Nanobody design against a predicted phage-specific transcriptional regulator from Gammaproteobacteria

Target sequence: MNELQFMSLKEVIELVTLKKTAIYDKIKKGEFPPQIRMGGNTIVFIKSELEFYLASKILEKDEKETVQKILEKREETFKPILEMYM

Starting nanobody, numbered sequentially along the chain: QVQLVESGGGLVQAGGSLRLSCAASGITSPPNLMAWYRQDPGKQRALVARIAIDGRTEYDDSVKGRFTISRDNAKNTVHLQMNSLKPEDTAVYYCNAISVLLISTYWGQGTQVTVSS

Here is the predicted structure of the unmutated complex.
Amino acid sequence: MNELQFMSLKEVIELVTLKKTAIYDKIKKGEFPPQIRMGGNTIVFIKSELEFYLASKILEKDEKETVQKILEKREETFKPILEMYM
Amino acid sequence: QVQLVESGGGLVQAGGSLRLSCAASGITSPPNLMAWYRQDPGKQRALVARIAIDGRTEYDDSVKGRFTISRDNAKNTVHLQMNSLKPEDTAVYYCNAISVLLISTYWGQGTQVTVSS
Repeated sequence: MNELQFMSLKEVIELVTLKKTAIYDKIKKGEFPPQIRMGGNTIVFIKSELEFYLASKILEKDEKETVQKILEKREETFKPILEMYM
Repeated sequence: QVQLVESGGGLVQAGGSLRLSCAASGITSPPNLMAWYRQDPGKQRALVARIAIDGRTEYDDSVKGRFTISRDNAKNTVHLQMNSLKPEDTAVYYCNAISVLLISTYWGQGTQVTVSS
């Protein structure tokens, strides 16, 4: 697993060869790794999640199931951190 | 490849002490959070104690004042000093570590602690 790195929307568009509107539509449907809002109009994506998503697409895995696994890993990793300080 | 290796479990008389240790290998930076969980037969794993990279700790109420968690960030180890042990503390104890940079959660294989009356 690569270290945590962020990608811009522009970089994601180039990586997956989808238009901006298609990416947002898939996010709404739970079919794409969701963006992270950094404040203001700034959004980012997690690079390793995009790599996992692409691998899953190459192997013809279900997109909603892939995204569910991504979100479960986010919860498992980050929720305990927040709990320590909130 | 990250690996958590636990040690220090065993059989001890009530009132006694044990020190559990867990070493994380294959990681170059300290995990953001390290913890000890316990598992009773037929139940889900339950948090016993956890410690963040900055030293902040949290304990289950049943062990406060008896157990102390500590970590060595240079060695990527976590310890659980278990004092005044009771038969109720008998369980399999699991080491857990979370790395934000690797977006990963790791578990050890568990170590048995048995407290005889």

All structures and binding effects described here are computed predictions, not measurements.

1. The first round combines Leu33→Trp, Arg50→Lys, Leu101→Lys and Ile103→Val in the nanobody. Leu33 (CDR1) packs against target Pro80, Ile81 and Met84, and Arg50 (CDR2) forms a salt bridge with target Glu83. In CDR3, Leu101 makes a backbone hydrogen bond with target Leu4, and Ile103 lies against target Leu4, Thr77 and Phe78. The model suggests that these mutations leave affinity far lower than before. No reliable binding geometry emerges, and no single change can be blamed.

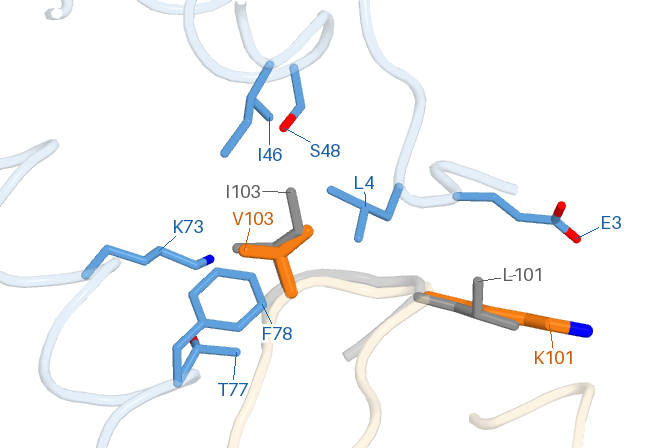
Ile103→Val and Leu101→Lys near target Leu4, Thr77 and Phe78, with old side chains gray, new ones orange and target residues blue. Here and below, any dashes link polar atoms that lie close in one sampled model; the text goes by what most predictions agree on, which may be fewer bonds.

2. Ser99→Pro alters a CDR3 residue that only grazes target Thr77. The binder bearing it is predicted to stick far worse than the parent sequence (the best design so far). Its placement is uncertain; proline may force the loop out of its binding shape.

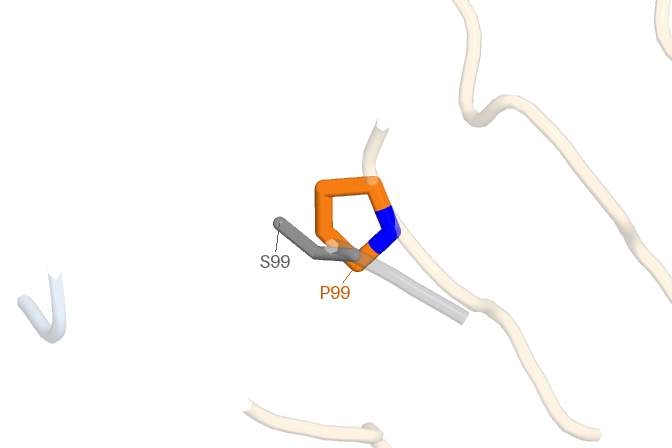
Ser99→Pro, with no target residue close enough to draw.

3. Ser104→Phe replaces a CDR3 residue lightly touching target Lys73 and Thr77. The modelled interaction loses strength against the parent sequence. The variant has no dependable docked position, perhaps because the ring is too bulky beside the target helix.

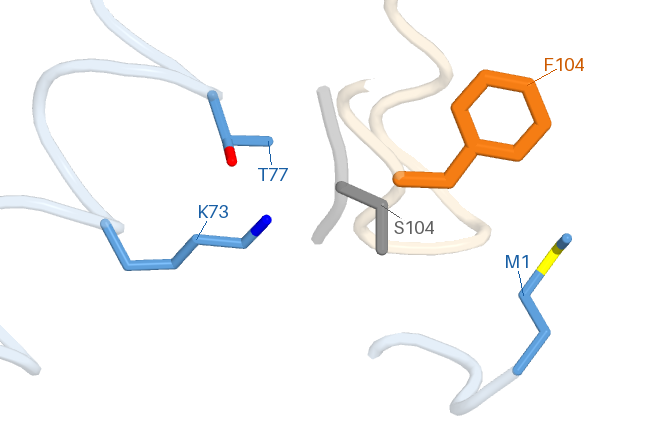
Ser104→Phe with target Met1, Lys73 and Thr77.

4. Leu33→Ala, Leu101→Phe, Ser104→Ile and Thr105→Ser come together. The first three revisit the contacts above, while Thr105 (CDR3) rests on target Glu76. With these applied, predicted binding is reduced. The model cannot place the binder confidently. Alanine may leave the nonpolar patch around target Ile81 poorly covered, though its effect is not isolated.

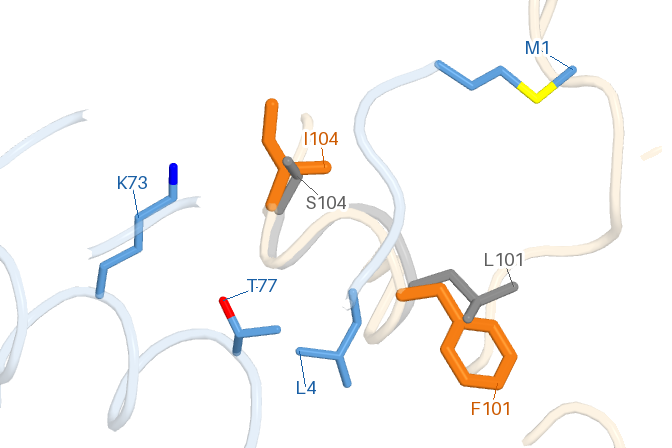
Leu101→Phe and Ser104→Ile near target Leu4, Lys73 and Thr77.

5. This round tests Leu33→Gly, Arg50→Ile, Glu58→Pro and Leu101→Met. Leu33, Arg50 and Glu58 (CDR2) all lean on target Met84, and Leu101 bonds to target Leu4. The model suggests lower affinity than before. No clear complex forms, possibly because so much of the surface around Met84 changes at once.

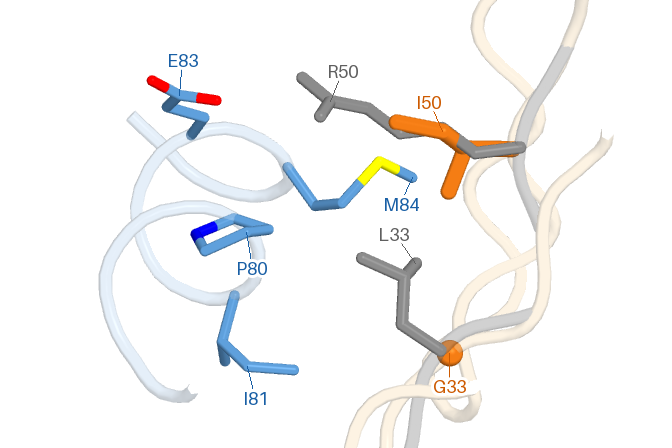
Arg50→Ile and Leu33→Gly, overlaid on the parent's pose, with target Pro80, Ile81, Glu83 and Met84.

6. The mutations are Asn32→Gln, Asp54→Glu and Ser99→Ala. Asn32 (CDR1) skims target Ile81, Asp54 (CDR2) packs against and hydrogen-bonds to target Tyr85, and Ser99 grazes target Thr77. This binder is expected to stick about as well as the parent sequence, which is retained. Gln32 still skims Ile81 and Glu54 keeps both Tyr85 interactions, suggesting that a longer acid serves too. Ala99 makes no lasting contact, so the serine hydroxyl seems dispensable.

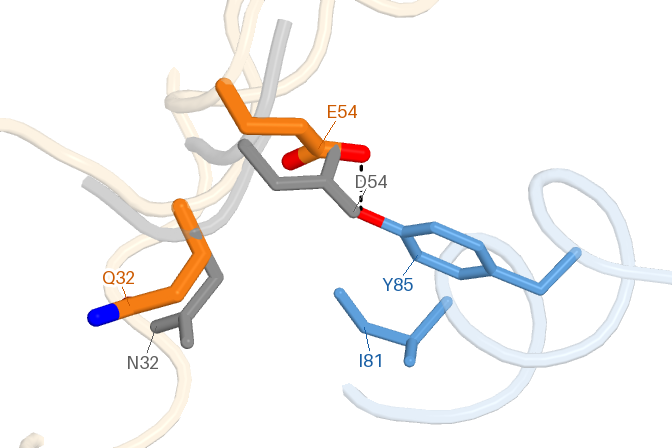
Asp54→Glu and Asn32→Gln with target Ile81 and Tyr85.

7. Ala52→Glu joins Leu101→Phe and Thr105→Ser. Ala52 (CDR2) sits against target Met84 and Tyr85, while the other two positions meet target Leu4 and Glu76. The predicted interaction loses a great deal of strength. The binder's position is unresolved. A charged group crowded against Met84 is a plausible but unproven cause.

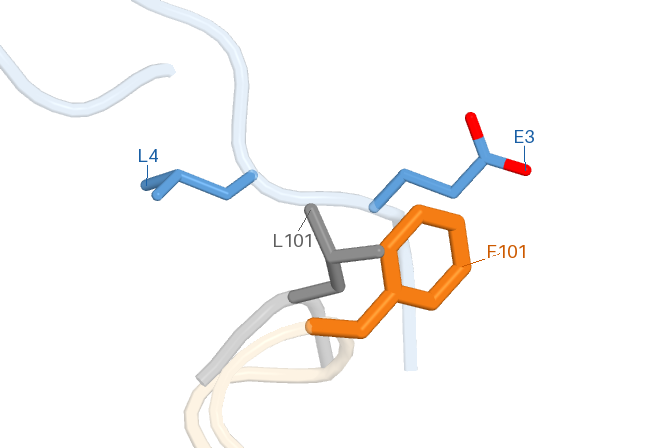
Leu101→Phe with target Glu3 and Leu4.

8. Ser99→Gly removes the side chain that grazes target Thr77. With it applied, binding is presumably much reduced, and the model finds no settled pose. Since alanine is tolerated but glycine and proline are not, this position probably matters for the shape of the CDR3 backbone.

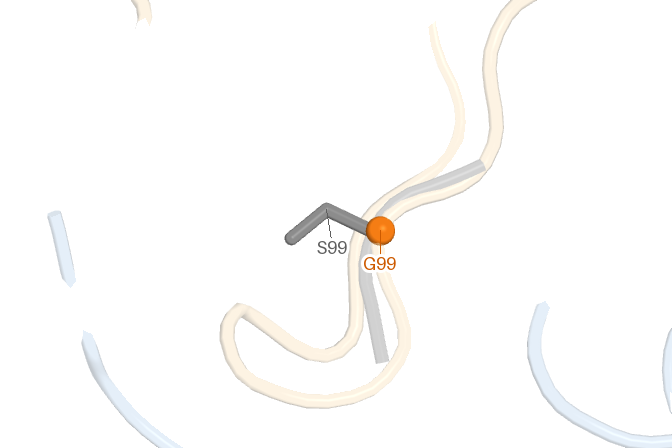
Ser99→Gly, with no target residue within drawing range.

9. Ser29→Phe, Thr57→Ile, Leu101→Tyr and Thr105→Ser are made together. Ser29 (CDR1) has no stable contact, Thr57 (CDR2) brushes target Met84, Leu101 bonds to target Leu4, and Thr105 rests on target Glu76. The model suggests higher affinity than before, and this becomes the parent sequence. Phe29 now packs on target Asn2, and Tyr101 trades the backbone bond for packing on target Asn2 and Glu3. Ile57 and Ser105 keep their predecessors' contacts. Binder Val100 shifts from target Ile81 to Leu4, and Leu33 loses target Met84. Binder Ile103 reaches target Ile46 and moves its backbone hydrogen bond from target Lys73 to Thr77. Covering the target's N-terminal loop with rings may explain the gain, though the credit cannot be divided.

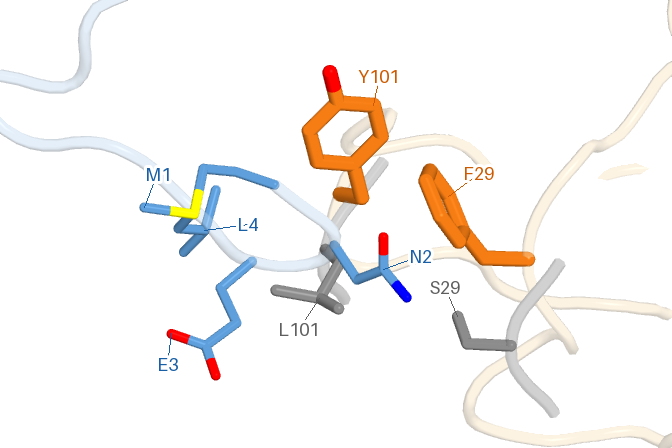
Leu101→Tyr and Ser29→Phe with target Met1, Asn2, Glu3 and Leu4.

10. Ile98→Met changes a CDR3 residue packed against target Thr77 and Pro80. The binder bearing it is predicted to stick far worse than the parent sequence. No trustworthy pose remains; compact, branched isoleucine probably fits this helix face better than a long, flexible chain.

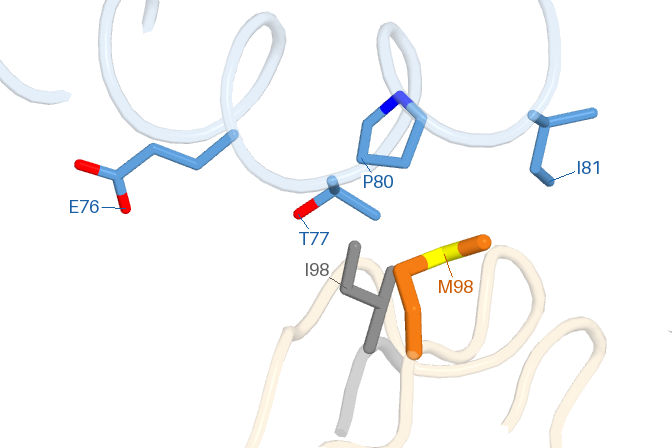
Ile98→Met with target Glu76, Thr77, Pro80 and Ile81.

11. This round combines Phe29→Pro, Asp54→Asn and Leu102→Ile. Phe29 lies on target Asn2, Asp54 hydrogen-bonds to target Tyr85, and Leu102 (CDR3) brushes target Lys73. The computed interaction is much weaker than the parent's. Pro29 still meets Asn2 and Ile102 brushes target Ser48, but Asn54 loses the hydrogen bond and most contact with Tyr85. Binder Ile103 loses its bond to target Thr77, despite added packing on target Met84 and Phe78. Since aspartate and glutamate both hold Tyr85, a charged acceptor may be preferred at 54.

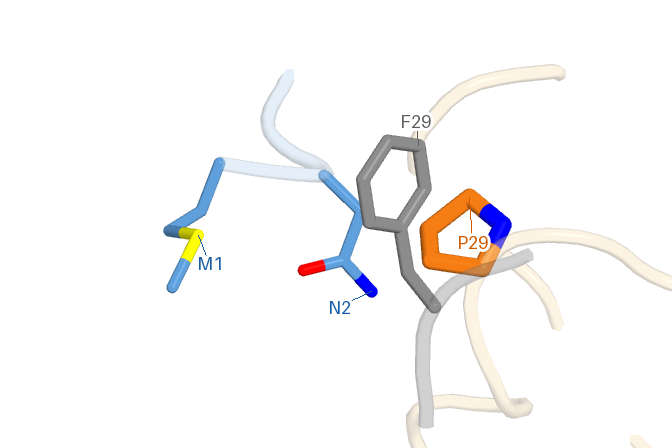
Phe29→Pro with target Met1 and Asn2.

12. Arg50→Tyr replaces the residue that pairs with target Glu83 and packs on target Pro80 and Met84. With it applied, predicted binding is greatly reduced. The model offers no firm placement, and a rigid ring may simply not fit here.

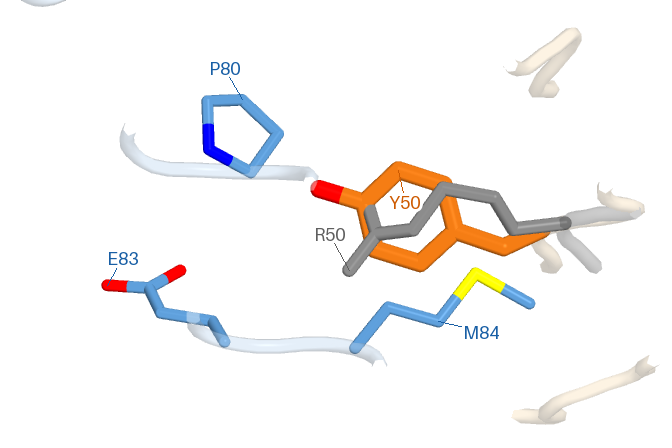
Arg50→Tyr with target Pro80, Glu83 and Met84.

13. Asn32→Asp changes a CDR1 residue that now has no consistent target contact. The model suggests higher affinity than before, and the mutation is carried forward. Asp32 makes no consistent contact either, but neighbouring Leu33 regains target Met84. The benefit may be indirect, through the positioning of CDR1.

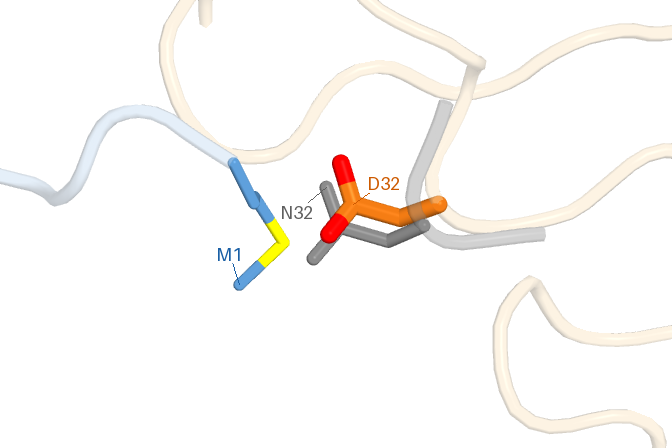
Asn32→Asp with target Met1.

14. Pro31→Phe, Arg50→Gly and Glu58→Asn come together. Pro31 (CDR1) has no lasting contact, Arg50 holds the salt bridge to target Glu83, and both Arg50 and Glu58 pack on target Met84. This binder is predicted to stick far better and becomes the parent sequence. Asn58 keeps the packing and adds a hydrogen bond to the Met84 backbone, while binder Ile98 picks up target Ile81. Gly50 only grazes Met84, and Phe31 makes no steady contact. The salt bridge thus appears dispensable in this combination. Removing arginine may let the binder settle against the helix, with the amide at 58 supplying a donor that glutamate lacks.

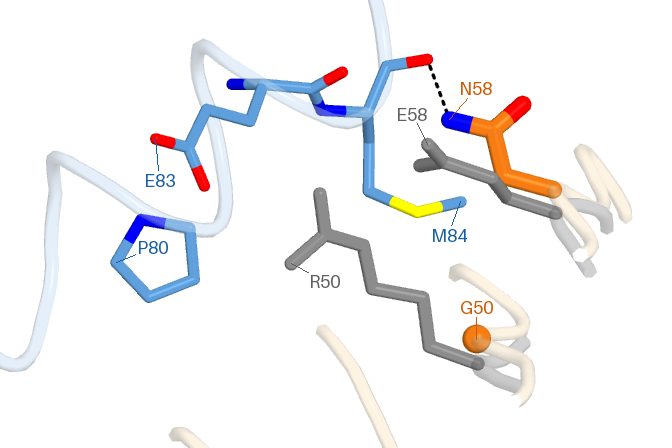
Glu58→Asn and Arg50→Gly with target Pro80, Glu83 and Met84.

15. The mutations are Ala52→Ser, Asn58→Ile, Ile98→Thr and Tyr101→Leu. Ala52 and Asn58 engage target Met84, Ile98 spans target Thr77, Pro80 and Ile81, and Tyr101 covers target Asn2 and Glu3. The modelled interaction loses much of its strength. Ser52 makes only light contact, Ile58 lacks the hydrogen bond, Thr98 keeps just Thr77, and Leu101 keeps just Asn2. Binder Ile103 also loses packing on target Ile46 and Thr77. These losses probably add up.

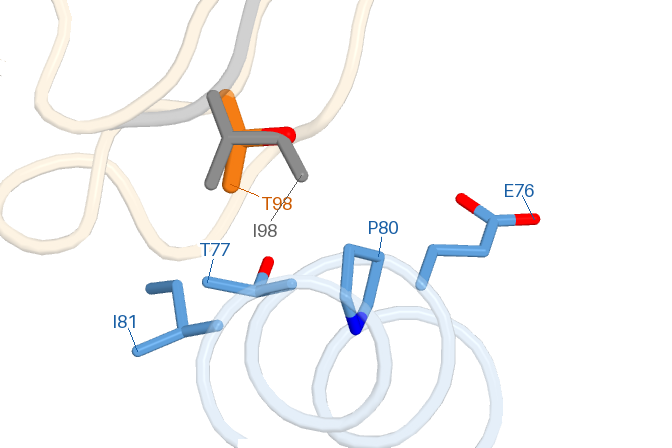
Ile98→Thr with target Glu76, Thr77, Pro80 and Ile81.

16. This round tests Phe29→Ile, Ile103→Phe and Ser105→Pro. Phe29 meets target Asn2, Ile103 nestles among target Leu4, Ile46, Lys73 and Thr77, and Ser105 rests on target Glu76. With these applied, binding is presumably much reduced. Phe103 reaches further, to target Glu49, Arg74 and Phe78, Pro105 stays on Glu76, and binder Trp107 gains a hydrogen bond there. However, Ile29 leaves Asn2, binder Val100 leaves Leu4, and positions 103 and 104 lose their backbone bonds to Thr77, with 103 switching to Lys73. The extra contacts may come at the cost of displacing CDR3.

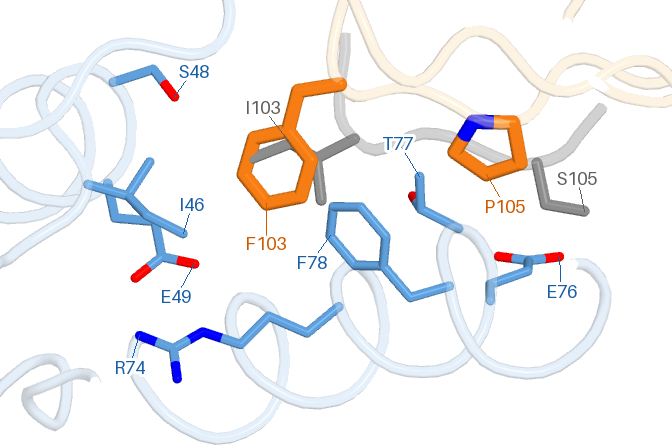
Ile103→Phe and Ser105→Pro near target Ile46, Glu49, Arg74, Glu76, Thr77 and Phe78.

17. Gly50→Ser, Leu102→Asp and Ser105→Ile alter residues that respectively graze target Met84, brush target Lys73 and rest on target Glu76. The model suggests far lower affinity than before. It gives no reliable complex, so contacts cannot explain the drop, although an added acid near target Glu3 could be unfavorable.

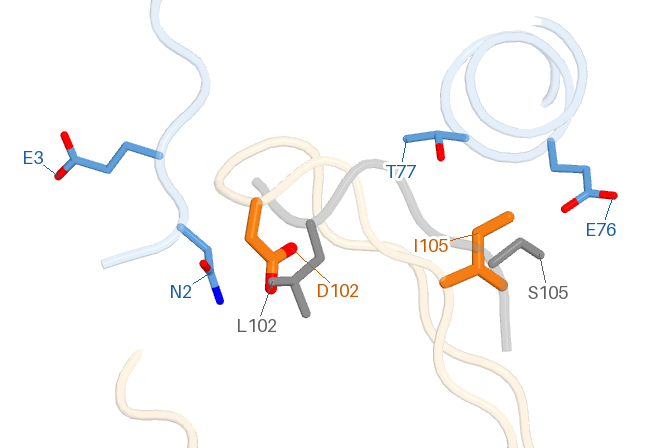
Ser105→Ile and Leu102→Asp with target Asn2, Glu3, Glu76 and Thr77.

18. Tyr101→Pro replaces the ring lying on target Asn2 and Glu3. The binder bearing it is expected to stick worse than the parent sequence. Pro101 touches the same residues, so the contacts leave this unexplained; a smaller surface or a constrained backbone may be responsible.

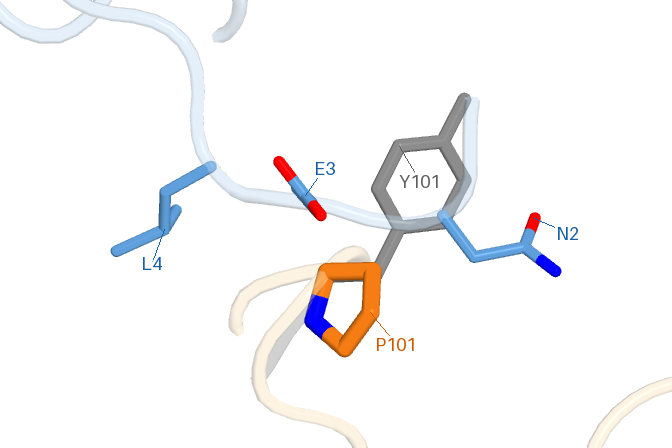
Tyr101→Pro with target Asn2, Glu3 and Leu4.

19. Leu33→Ile, Ser99→Asn, Tyr101→Pro and Ser104→Tyr are combined. Leu33 covers target Pro80, Ile81 and Met84, Ser99 grazes target Thr77, Tyr101 lies on target Asn2 and Glu3, and Ser104 makes a backbone hydrogen bond with Thr77. The predicted interaction is far weaker than the parent's, with no well-defined pose. Proline at 101 and a ring at 104 have each been unfavorable alone, so both may contribute.

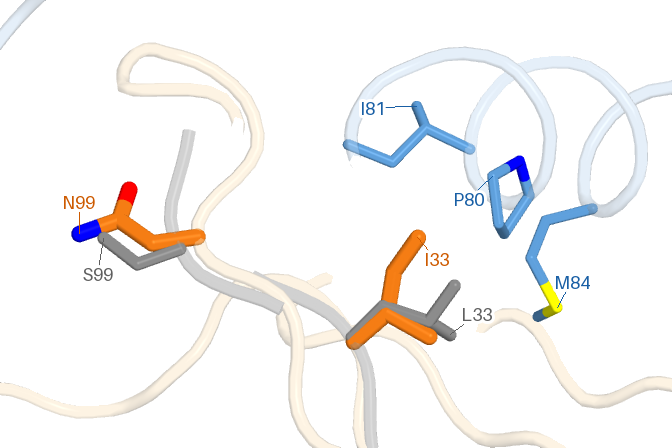
Leu33→Ile and Ser99→Asn, overlaid on the parent's pose, with target Pro80, Ile81 and Met84.

The best design is that of round 14, with a confidently modelled interface and far better predicted binding than the start. It carries Ser29→Phe, Pro31→Phe, Asn32→Asp, Arg50→Gly, Thr57→Ile, Glu58→Asn, Leu101→Tyr and Thr105→Ser.

Final sequence: QVQLVESGGGLVQAGGSLRLSCAASGITFPFDLMAWYRQDPGKQRALVAGIAIDGRINYDDSVKGRFTISRDNAKNTVHLQMNSLKPEDTAVYYCNAISVYLISSYWGQGTQVTVSS

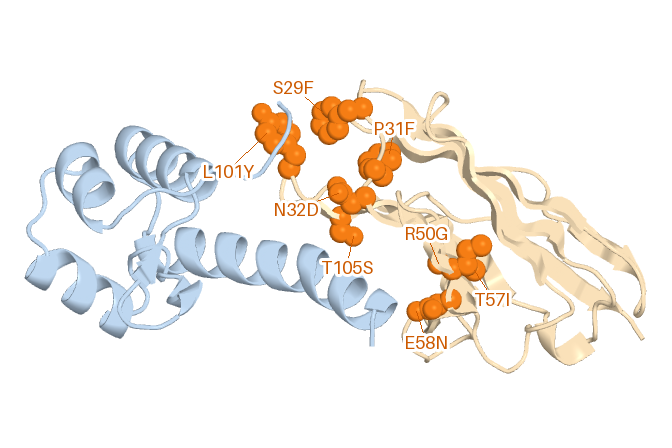
The final complex, with the target pale blue, the binder pale orange and side chains that differ from the start as orange spheres.

The predictions favor aliphatic side chains along the target's helical face: binder Leu33 and Ile98 over Pro80 and Ile81, Val100 against Leu4 and Phe78, and Ile103 among Leu4, Ile46, Lys73 and Thr77. Around target Met84, they favor small residues at binder positions 50 and 52, with Arg56 and Asn58 hydrogen-bonding to its backbone; a salt bridge to Glu83 is optional. Target Tyr85 appears to suit an acid at 54, and target Asn2 and Glu3 suit the rings of Phe29 and Tyr101. Small serines at 104 and 105 accompany the backbone bonds to target Thr77 and the packing on Glu76, and Asp32 seems to help indirectly.

The clearest things to avoid, each predicted to weaken binding on its own, are glycine or proline at 99, methionine at 98, tyrosine at 50, proline at 101 and phenylalanine at 104. Preferences drawn from combined mutations are less certain.